# Designing a nanobody against a UPF0506 domain-containing protein

Target, a UPF0506 domain-containing protein from Digenea: MQFTQTTSIFTALLMLLVVSNTERCGQLGEKCSRFYKDQLPCCWPNKCQQVDEYTGKCVTCIKTDEFCVDSSECCSKSCHLYLCT

Starting nanobody binder (both chains are numbered sequentially): QVQLQESGGGLVQPGGSLRLSCAASGSTVRINRVGWYRQAPGKQREPVAISYINGIIAYAEPVKGRFTISRDNAQNKVYLQMNSLKPEDTAVYYCWLRDLRLRTSSWGQGTQVTVSS

In silico complex, binder last:
Amino acid sequence: MQFTQTTSIFTALLMLLVVSNTERCGQLGEKCSRFYKDQLPCCWPNKCQQVDEYTGKCVTCIKTDEFCVDSSECCSKSCHLYLCT
Amino acid sequence: QVQLQESGGGLVQPGGSLRLSCAASGSTVRINRVGWYRQAPGKQREPVAISYINGIIAYAEPVKGRFTISRDNAQNKVYLQMNSLKPEDTAVYYCWLRDLRLRTSSWGQGTQVTVSS
């Protein structure tokens, strides 16, 4: 009869670890910003796609004509003059 | 519907200057990302100068110090002052606007710049 109690303890512990880890980065679709250094980063491997110069959203890759600093961030794998091309 | 019309292109000698102008309608230059691209024969279209609304301006390395992008918010225009022109600057130059609210990009028809002796 100890079987169900052990399962509940493991399930509760796993939930706590998952919640603790995810609170330190932004999930896909959540707000982010590349211009405010105090903002939480997007959870790896997601990127912060700026909607404008003030706000952004976490995405899997940054679309063409959106702000970038590195080619690997772009869906196109090409970043020129801070724009995915 | 956004429309962009370039003007000011032409034929100039090396070392000369041209000022490109872009009149925008259907969108507001002051609150949007604007720029200039160019396409030389046999090459892909490339960004030359991009002006961001937060005051950041980025220039392609070959044009730094020679080209200057600017805005005229009152007339809703964008300019590209091109100085010390070289034959390798020969291209069709396109005005570009990114409407940040609509998340759409618009292009002008292009204006030819030819730098030749």

All structures and effects on binding are computed predictions, not measurements.

## Round 1: Positions 31, 52, 53 and 103

The binder with Ile31 to Ser, Tyr52 to Ile, Ile53 to Asn and Arg103 to His should bind more avidly than the starting design. Ile52 keeps tyrosine's packing against target Phe67, Tyr82 and Leu83, though not its backbone hydrogen bonds, and binder Ile56 gains contact with the first two. Asn53 gives up packing on target Glu53 and Tyr54, while Ser31 grazes that glutamate. His103 exchanges contact with target Val51 for a hydrogen bond to Glu66. No single mutation can take the credit, and all four enter the running best.

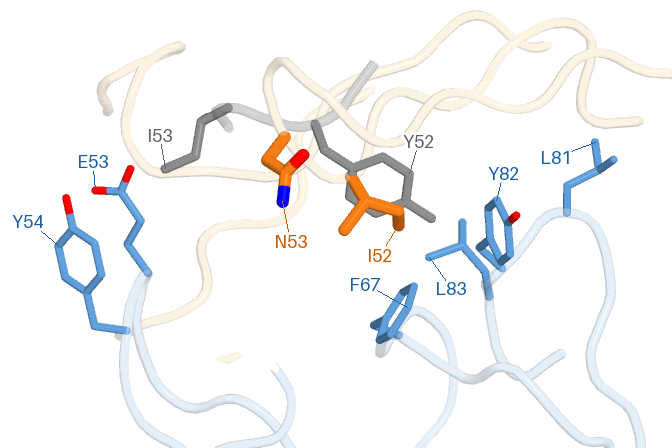
Tyr52 to Ile and Ile53 to Asn near target Glu53, Phe67 and Tyr82, with old side chains gray, new ones orange and target residues blue. Each close-up shows one of several predicted models, with close polar atoms joined by dashes; some don't hold up in repeat predictions, and the text doesn't count them.

## Round 2: Position 33

On this prediction, Arg33 to Tyr would make binding much stronger. In CDR1, the arginine forms a salt bridge with target Glu66 and packs against Phe67; tyrosine packs against both. The site seems to value nonpolar surface above a charge pair. Tyr33 is kept.

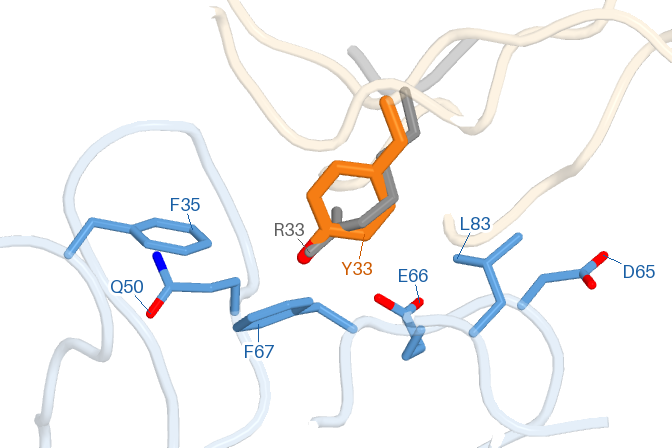
Arg33 to Tyr beside target Glu66 and Phe67.

## Round 3: Position 52

Grafting Ile52 to Tyr onto the running best is predicted to loosen its grip greatly. This CDR2 tyrosine regains hydrogen bonds to the backbone of target Leu81 and Tyr82, but binder positions 52 and 56 both lose target Phe35. The large ring may fit poorly here despite its extra bonds. Ile52 stays.

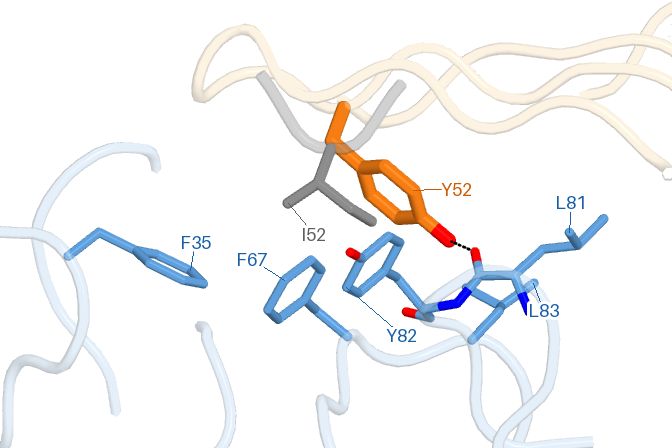
Ile52 to Tyr among target Phe35, Phe67, Leu81 and Tyr82.

## Round 4: Position 100

With Leu100 to Tyr, predicted binding gets much worse. Both side chains lie against target Val51 and Asp52, so the contacts do not explain the drop. This CDR3 position may prefer a smaller, aliphatic group, and leucine remains.

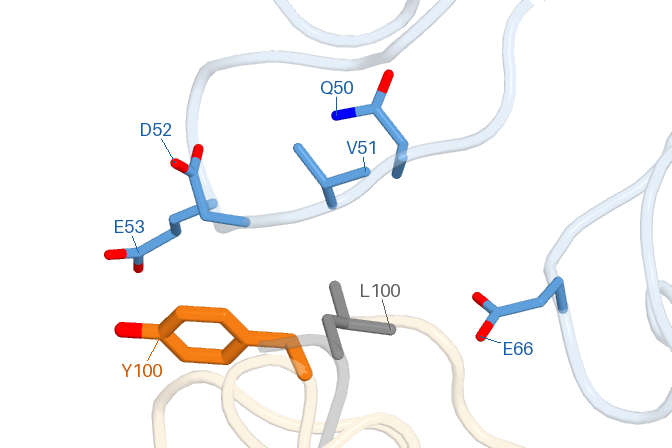
Leu100 to Tyr beside target Val51 and Asp52.

## Round 5: Positions 50, 98 and 100

Together, Ile50 to Gln, Arg98 to Gly and Leu100 to Gly render the binder far less potent in the model, which cannot place it reliably. Glutamine brings a polar group to a position facing target Leu81 and Leu83. The glycines remove the side chains that pair with target Glu66 and cover Val51. Any of these could matter, and none is kept.

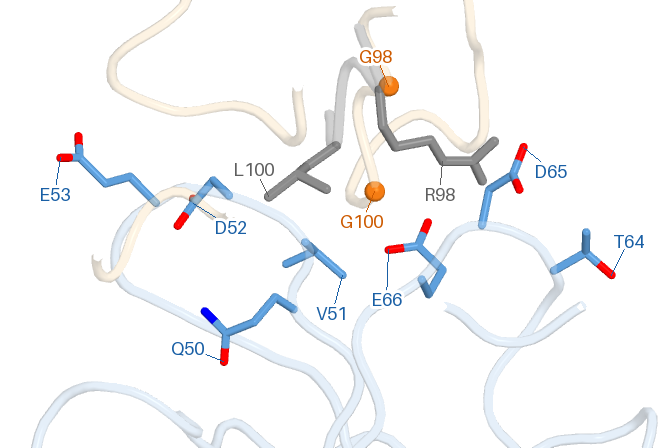
Leu100 to Gly and Arg98 to Gly, overlaid on the earlier pose near target Val51, Asp65 and Glu66.

## Round 6: Positions 30, 52, 58 and 100

The binder with Arg30 to Lys, Ile52 to Leu, Ala58 to Phe and Leu100 to His should bind far less avidly than the running best. Phe58 reaches target Phe67, while Leu52 loses Tyr82 and binder Ile56 loses both, suggesting that the new ring displaces its neighbours. His100 trades its packing for a hydrogen bond to target Glu66, and Lys30 loses a faint contact with target Glu53. The set is discarded.

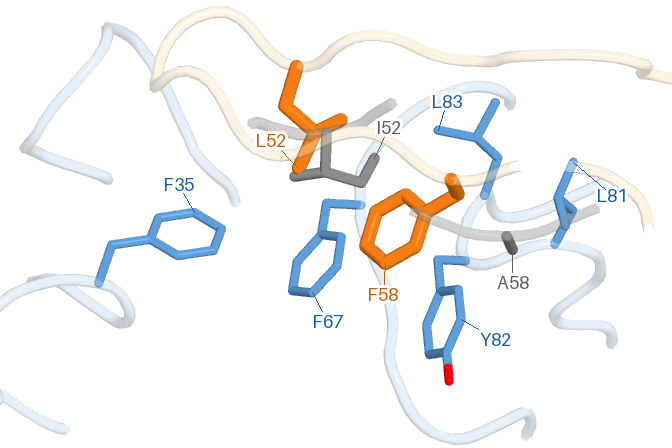
Ile52 to Leu and Ala58 to Phe near target Phe67, Leu81 and Tyr82.

## Round 7: Positions 33, 100 and 103

On this prediction, Tyr33 to Ile, Leu100 to Val and His103 to Glu would make binding stronger. Ile33 retains target Glu66 and Phe67 and adds Gln50 and Leu83. Val100 keeps target Val51 and swaps Asp52 for Gln50. Where His103 only brushes the surface, Glu103 forms salt bridges with target Lys57 and Lys63 and a hydrogen bond to Gln49. Both packing and charge pairing plausibly contribute, and all three mutations carry forward.

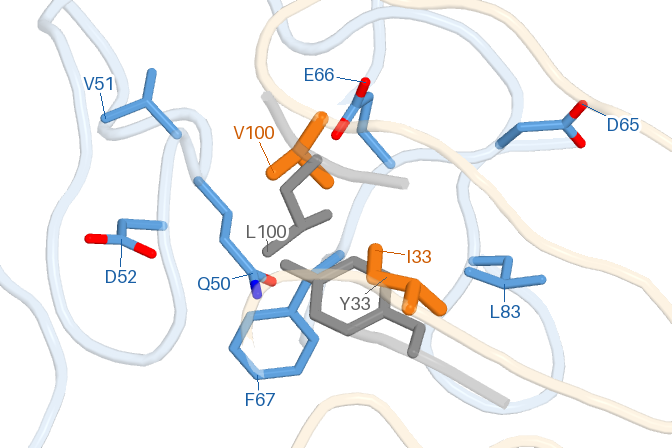
Tyr33 to Ile and Leu100 to Val near target Gln50, Val51, Phe67 and Leu83.

## Round 8: Positions 33, 98 and 105

Adding Ile33 to Thr, Arg98 to Phe and Ser105 to Asp is expected to loosen the binder's grip greatly. The modelled pose is uncertain, so explanations rest on the old contacts. Threonine offers less nonpolar surface, phenylalanine cannot form a salt bridge with target Glu66, and aspartate puts negative charge where serine hydrogen-bonds to target Asp65. The running best stands.

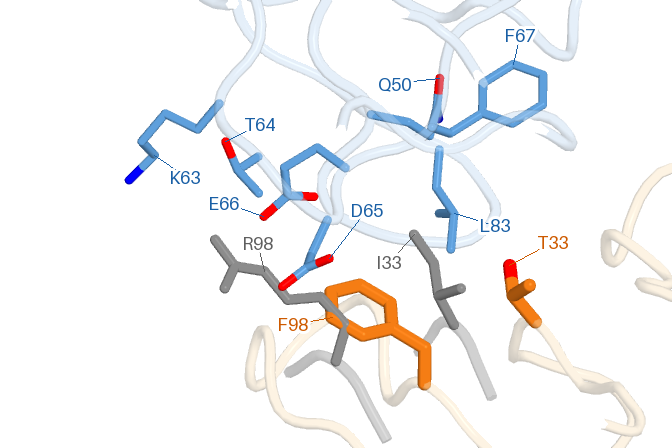
Ile33 to Thr and Arg98 to Phe near target Asp65, Glu66 and Phe67.

## Round 9: Positions 57, 58, 59 and 101

When it comes to Ile57 to Phe, Ala58 to Ile, Tyr59 to Val and Arg101 to Phe, predicted binding gets much worse, with no dependable pose. Of the original residues, only Ala58 packs firmly, against target Leu81 and Tyr82. Crowding there is possible, as in round 6, but neither round isolates it. None is retained.

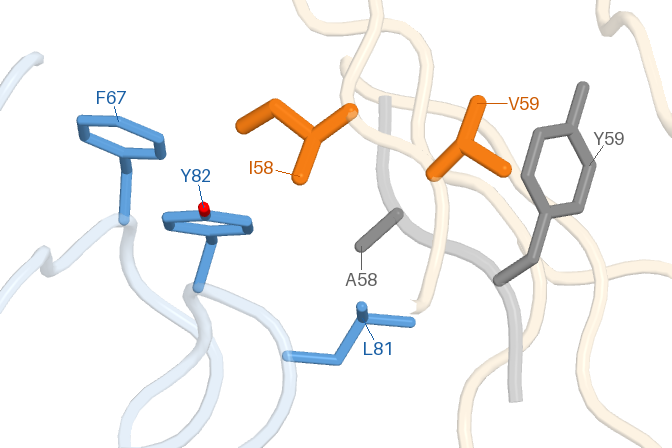
Ala58 to Ile and Tyr59 to Val near target Leu81 and Tyr82.

## Round 10: Positions 31, 56 and 103

Ser31 to Gly, Ile56 to Val and Glu103 to Leu render the binder far less potent by prediction, and its placement is unclear. Ser31 has only marginal contacts to lose. Valine, however, shortens a side chain touching target Phe35, Phe67 and Tyr82, and leucine cannot pair with the target's lysines. All three are dropped.

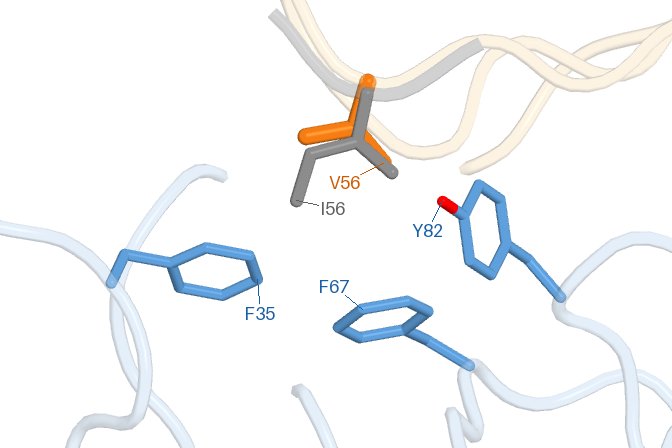
Ile56 to Val, overlaid on the earlier pose beside target Phe35, Phe67 and Tyr82.

## Round 11: Position 50

The binder with Ile50 to Val should bind about as avidly as the running best. Both residues pack against target Leu83, so isoleucine's extra carbon appears dispensable. With nothing gained, Ile50 stays.

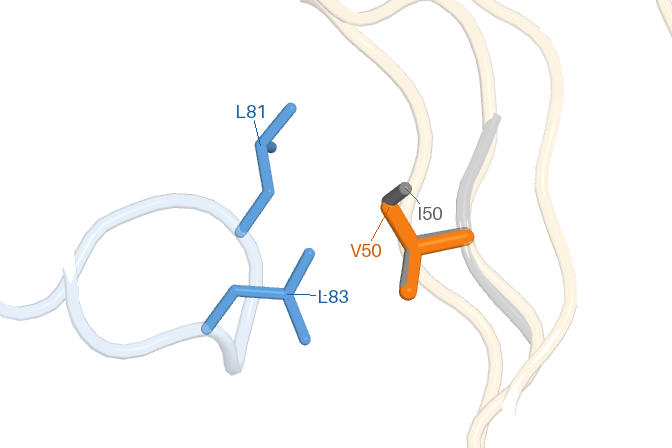
Ile50 to Val beside target Leu81 and Leu83.

## Round 12: Position 100

On this prediction, Val100 to Asp would make binding much weaker, leaving no trustworthy pose. Valine rests against target Gln50 and Val51. A carboxylate there would probably be costly to strip of water and could be repelled by target Asp52 and Glu66. Valine remains.

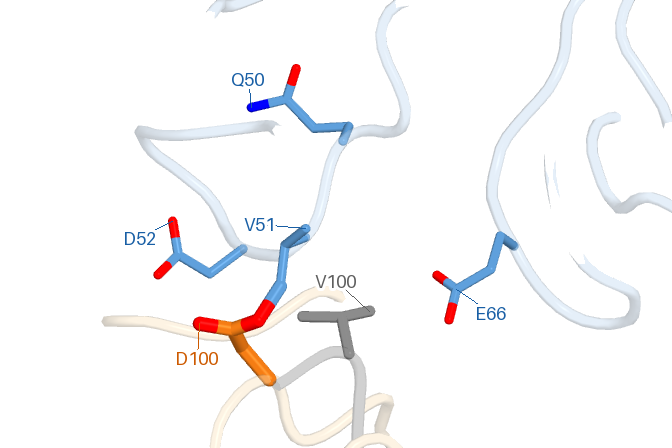
Val100 to Asp near target Gln50, Val51, Asp52 and Glu66.

## Round 13: Positions 33, 52, 53 and 103

Grafting Ile33 to Asn, Ile52 to His, Asn53 to Ile and Glu103 to Gln onto the running best is predicted to loosen its grip. Asn33 only skims the surface that isoleucine covers, and Gln103 replaces two salt bridges with a hydrogen bond to target Lys63. These losses seem to outweigh a new hydrogen bond from His52 to the backbone of target Leu81. Ile53 packs on target Gln50 and Asp52 instead of bonding to the Glu53 backbone. The set is not kept.

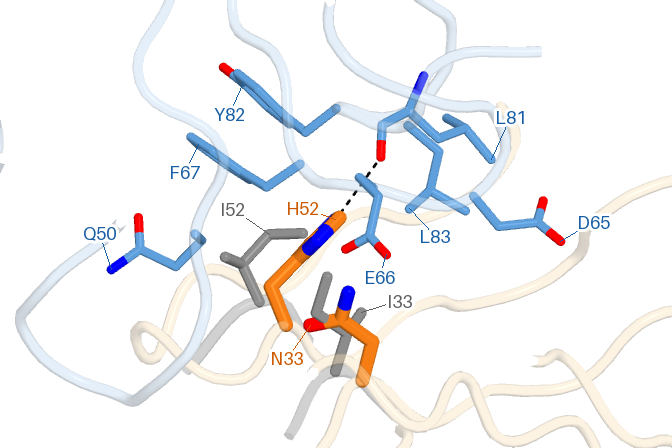
Ile52 to His and Ile33 to Asn near target Glu66, Phe67, Leu81 and Leu83.

## Round 14: Positions 52, 53, 100 and 104

With Ile52 to His, Asn53 to Val, Val100 to Leu and Thr104 to Glu, predicted binding stays about where it is. His52 hydrogen-bonds to the backbone of target Leu81 and Tyr82, while Val53 trades its hydrogen bond for packing on target Gln50 and Glu53. Leu100 keeps only target Val51, and position 104 makes no lasting contact either way. Histidine's acceptance here suggests that round 13's decline comes from its other mutations. The running best is unchanged.

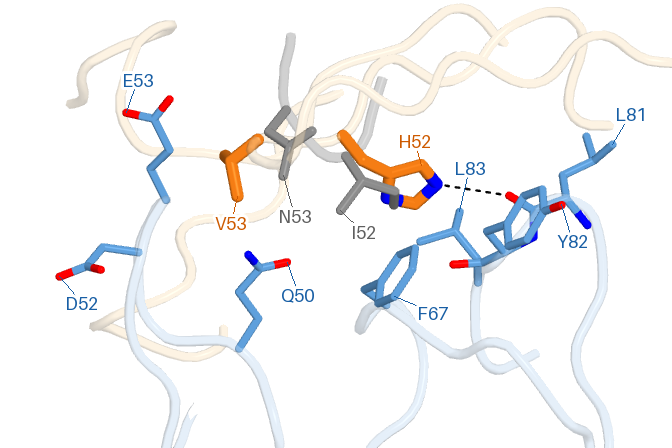
Ile52 to His and Asn53 to Val near target Gln50, Glu53, Leu81 and Tyr82.

## Round 15: Positions 59, 98 and 101

In the model, Tyr59 to Arg, Arg98 to Glu and Arg101 to Glu render the binder far less potent, with no settled pose. Tyr59 and Arg101 are peripheral, so the likeliest cause is the charge reversal at position 98, facing target Asp65 and Glu66. None carries forward.

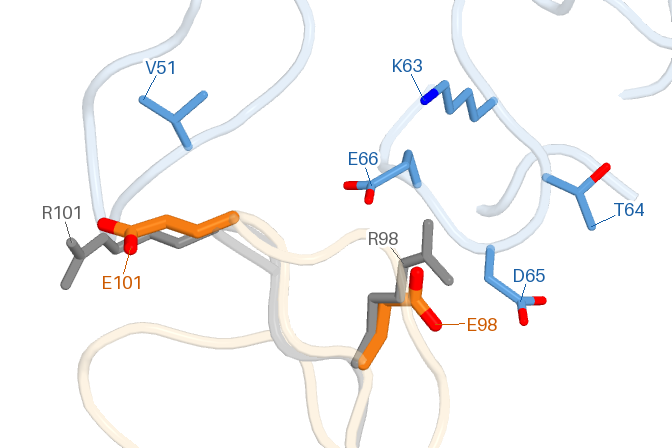
Arg98 to Glu and Arg101 to Glu, overlaid on the earlier pose near target Val51, Asp65 and Glu66.

## Round 16: Positions 33, 50, 52 and 96

The binder with Ile33 to Phe, Ile50 to Phe, Ile52 to Val and Trp96 to Tyr should bind far less avidly than the running best, and its pose is doubtful. Ile33, Ile50 and Trp96 all touch target Leu83, so changing them together may spoil a shared fit. Ring size at position 33 is an uncertain culprit, given tyrosine's showing in round 2. The set is discarded.

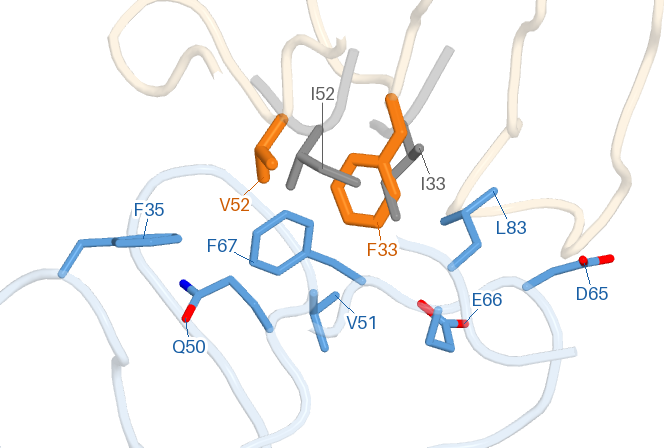
Ile33 to Phe and Ile52 to Val near target Glu66, Phe67 and Leu83.

## Round 17: Position 52

On this prediction, Ile52 to Val alone would make binding about the same. Valine loses target Tyr82 but keeps Phe67, which apparently suffices. It is therefore unlikely to explain round 16 by itself. Ile52 stays.

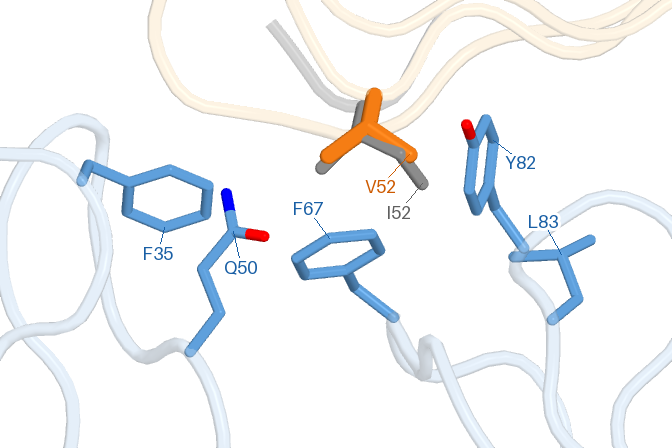
Ile52 to Val beside target Phe67 and Tyr82.

## What the target wants from a binder

The best design comes from round 7, with a confidently modelled interface and much stronger predicted binding than the start.

Final sequence: QVQLQESGGGLVQPGGSLRLSCAASGSTVRSNIVGWYRQAPGKQREPVAISINNGIIAYAEPVKGRFTISRDNAQNKVYLQMNSLKPEDTAVYYCWLRDVRLETSSWGQGTQVTVSS

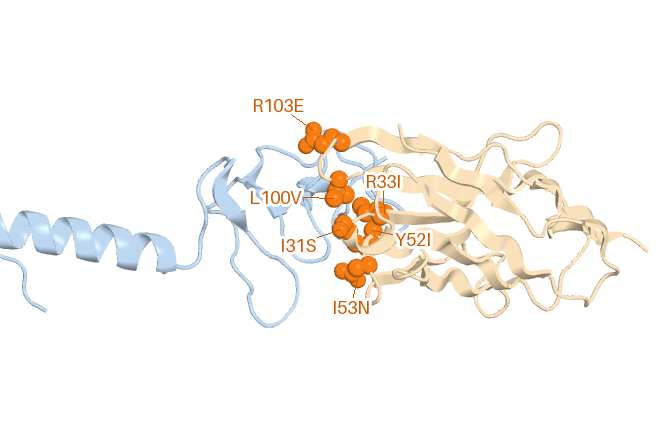
The final complex, with the target pale blue, the binder pale orange and side chains that differ from the start as orange spheres.

The predictions favor nonpolar coverage of target Phe35, Phe67, Leu81, Tyr82 and Leu83, supplied by binder Ile33, Pro47, Ile50, Ile52, Ile56, Ala58 and Trp96. Valine serves about as well at 50 or 52, and tyrosine outperforms arginine at 33. Position 100 suits valine or leucine against target Val51.

They also favor matched charges in CDR3: Arg98 and the hydrogen-bonding Ser105 facing target Asp65 and Glu66, and Glu103 facing target Lys57 and Lys63. These preferences are less certain, because they come from combined mutations.

The clearest things to avoid are tyrosine at 52 and tyrosine or aspartate at 100. Grouped mutations also argue against bulk at 58, small polar residues at 33, and removing the charge at 98 or 103. Extra hydrogen bonds alone do not ensure better predicted binding.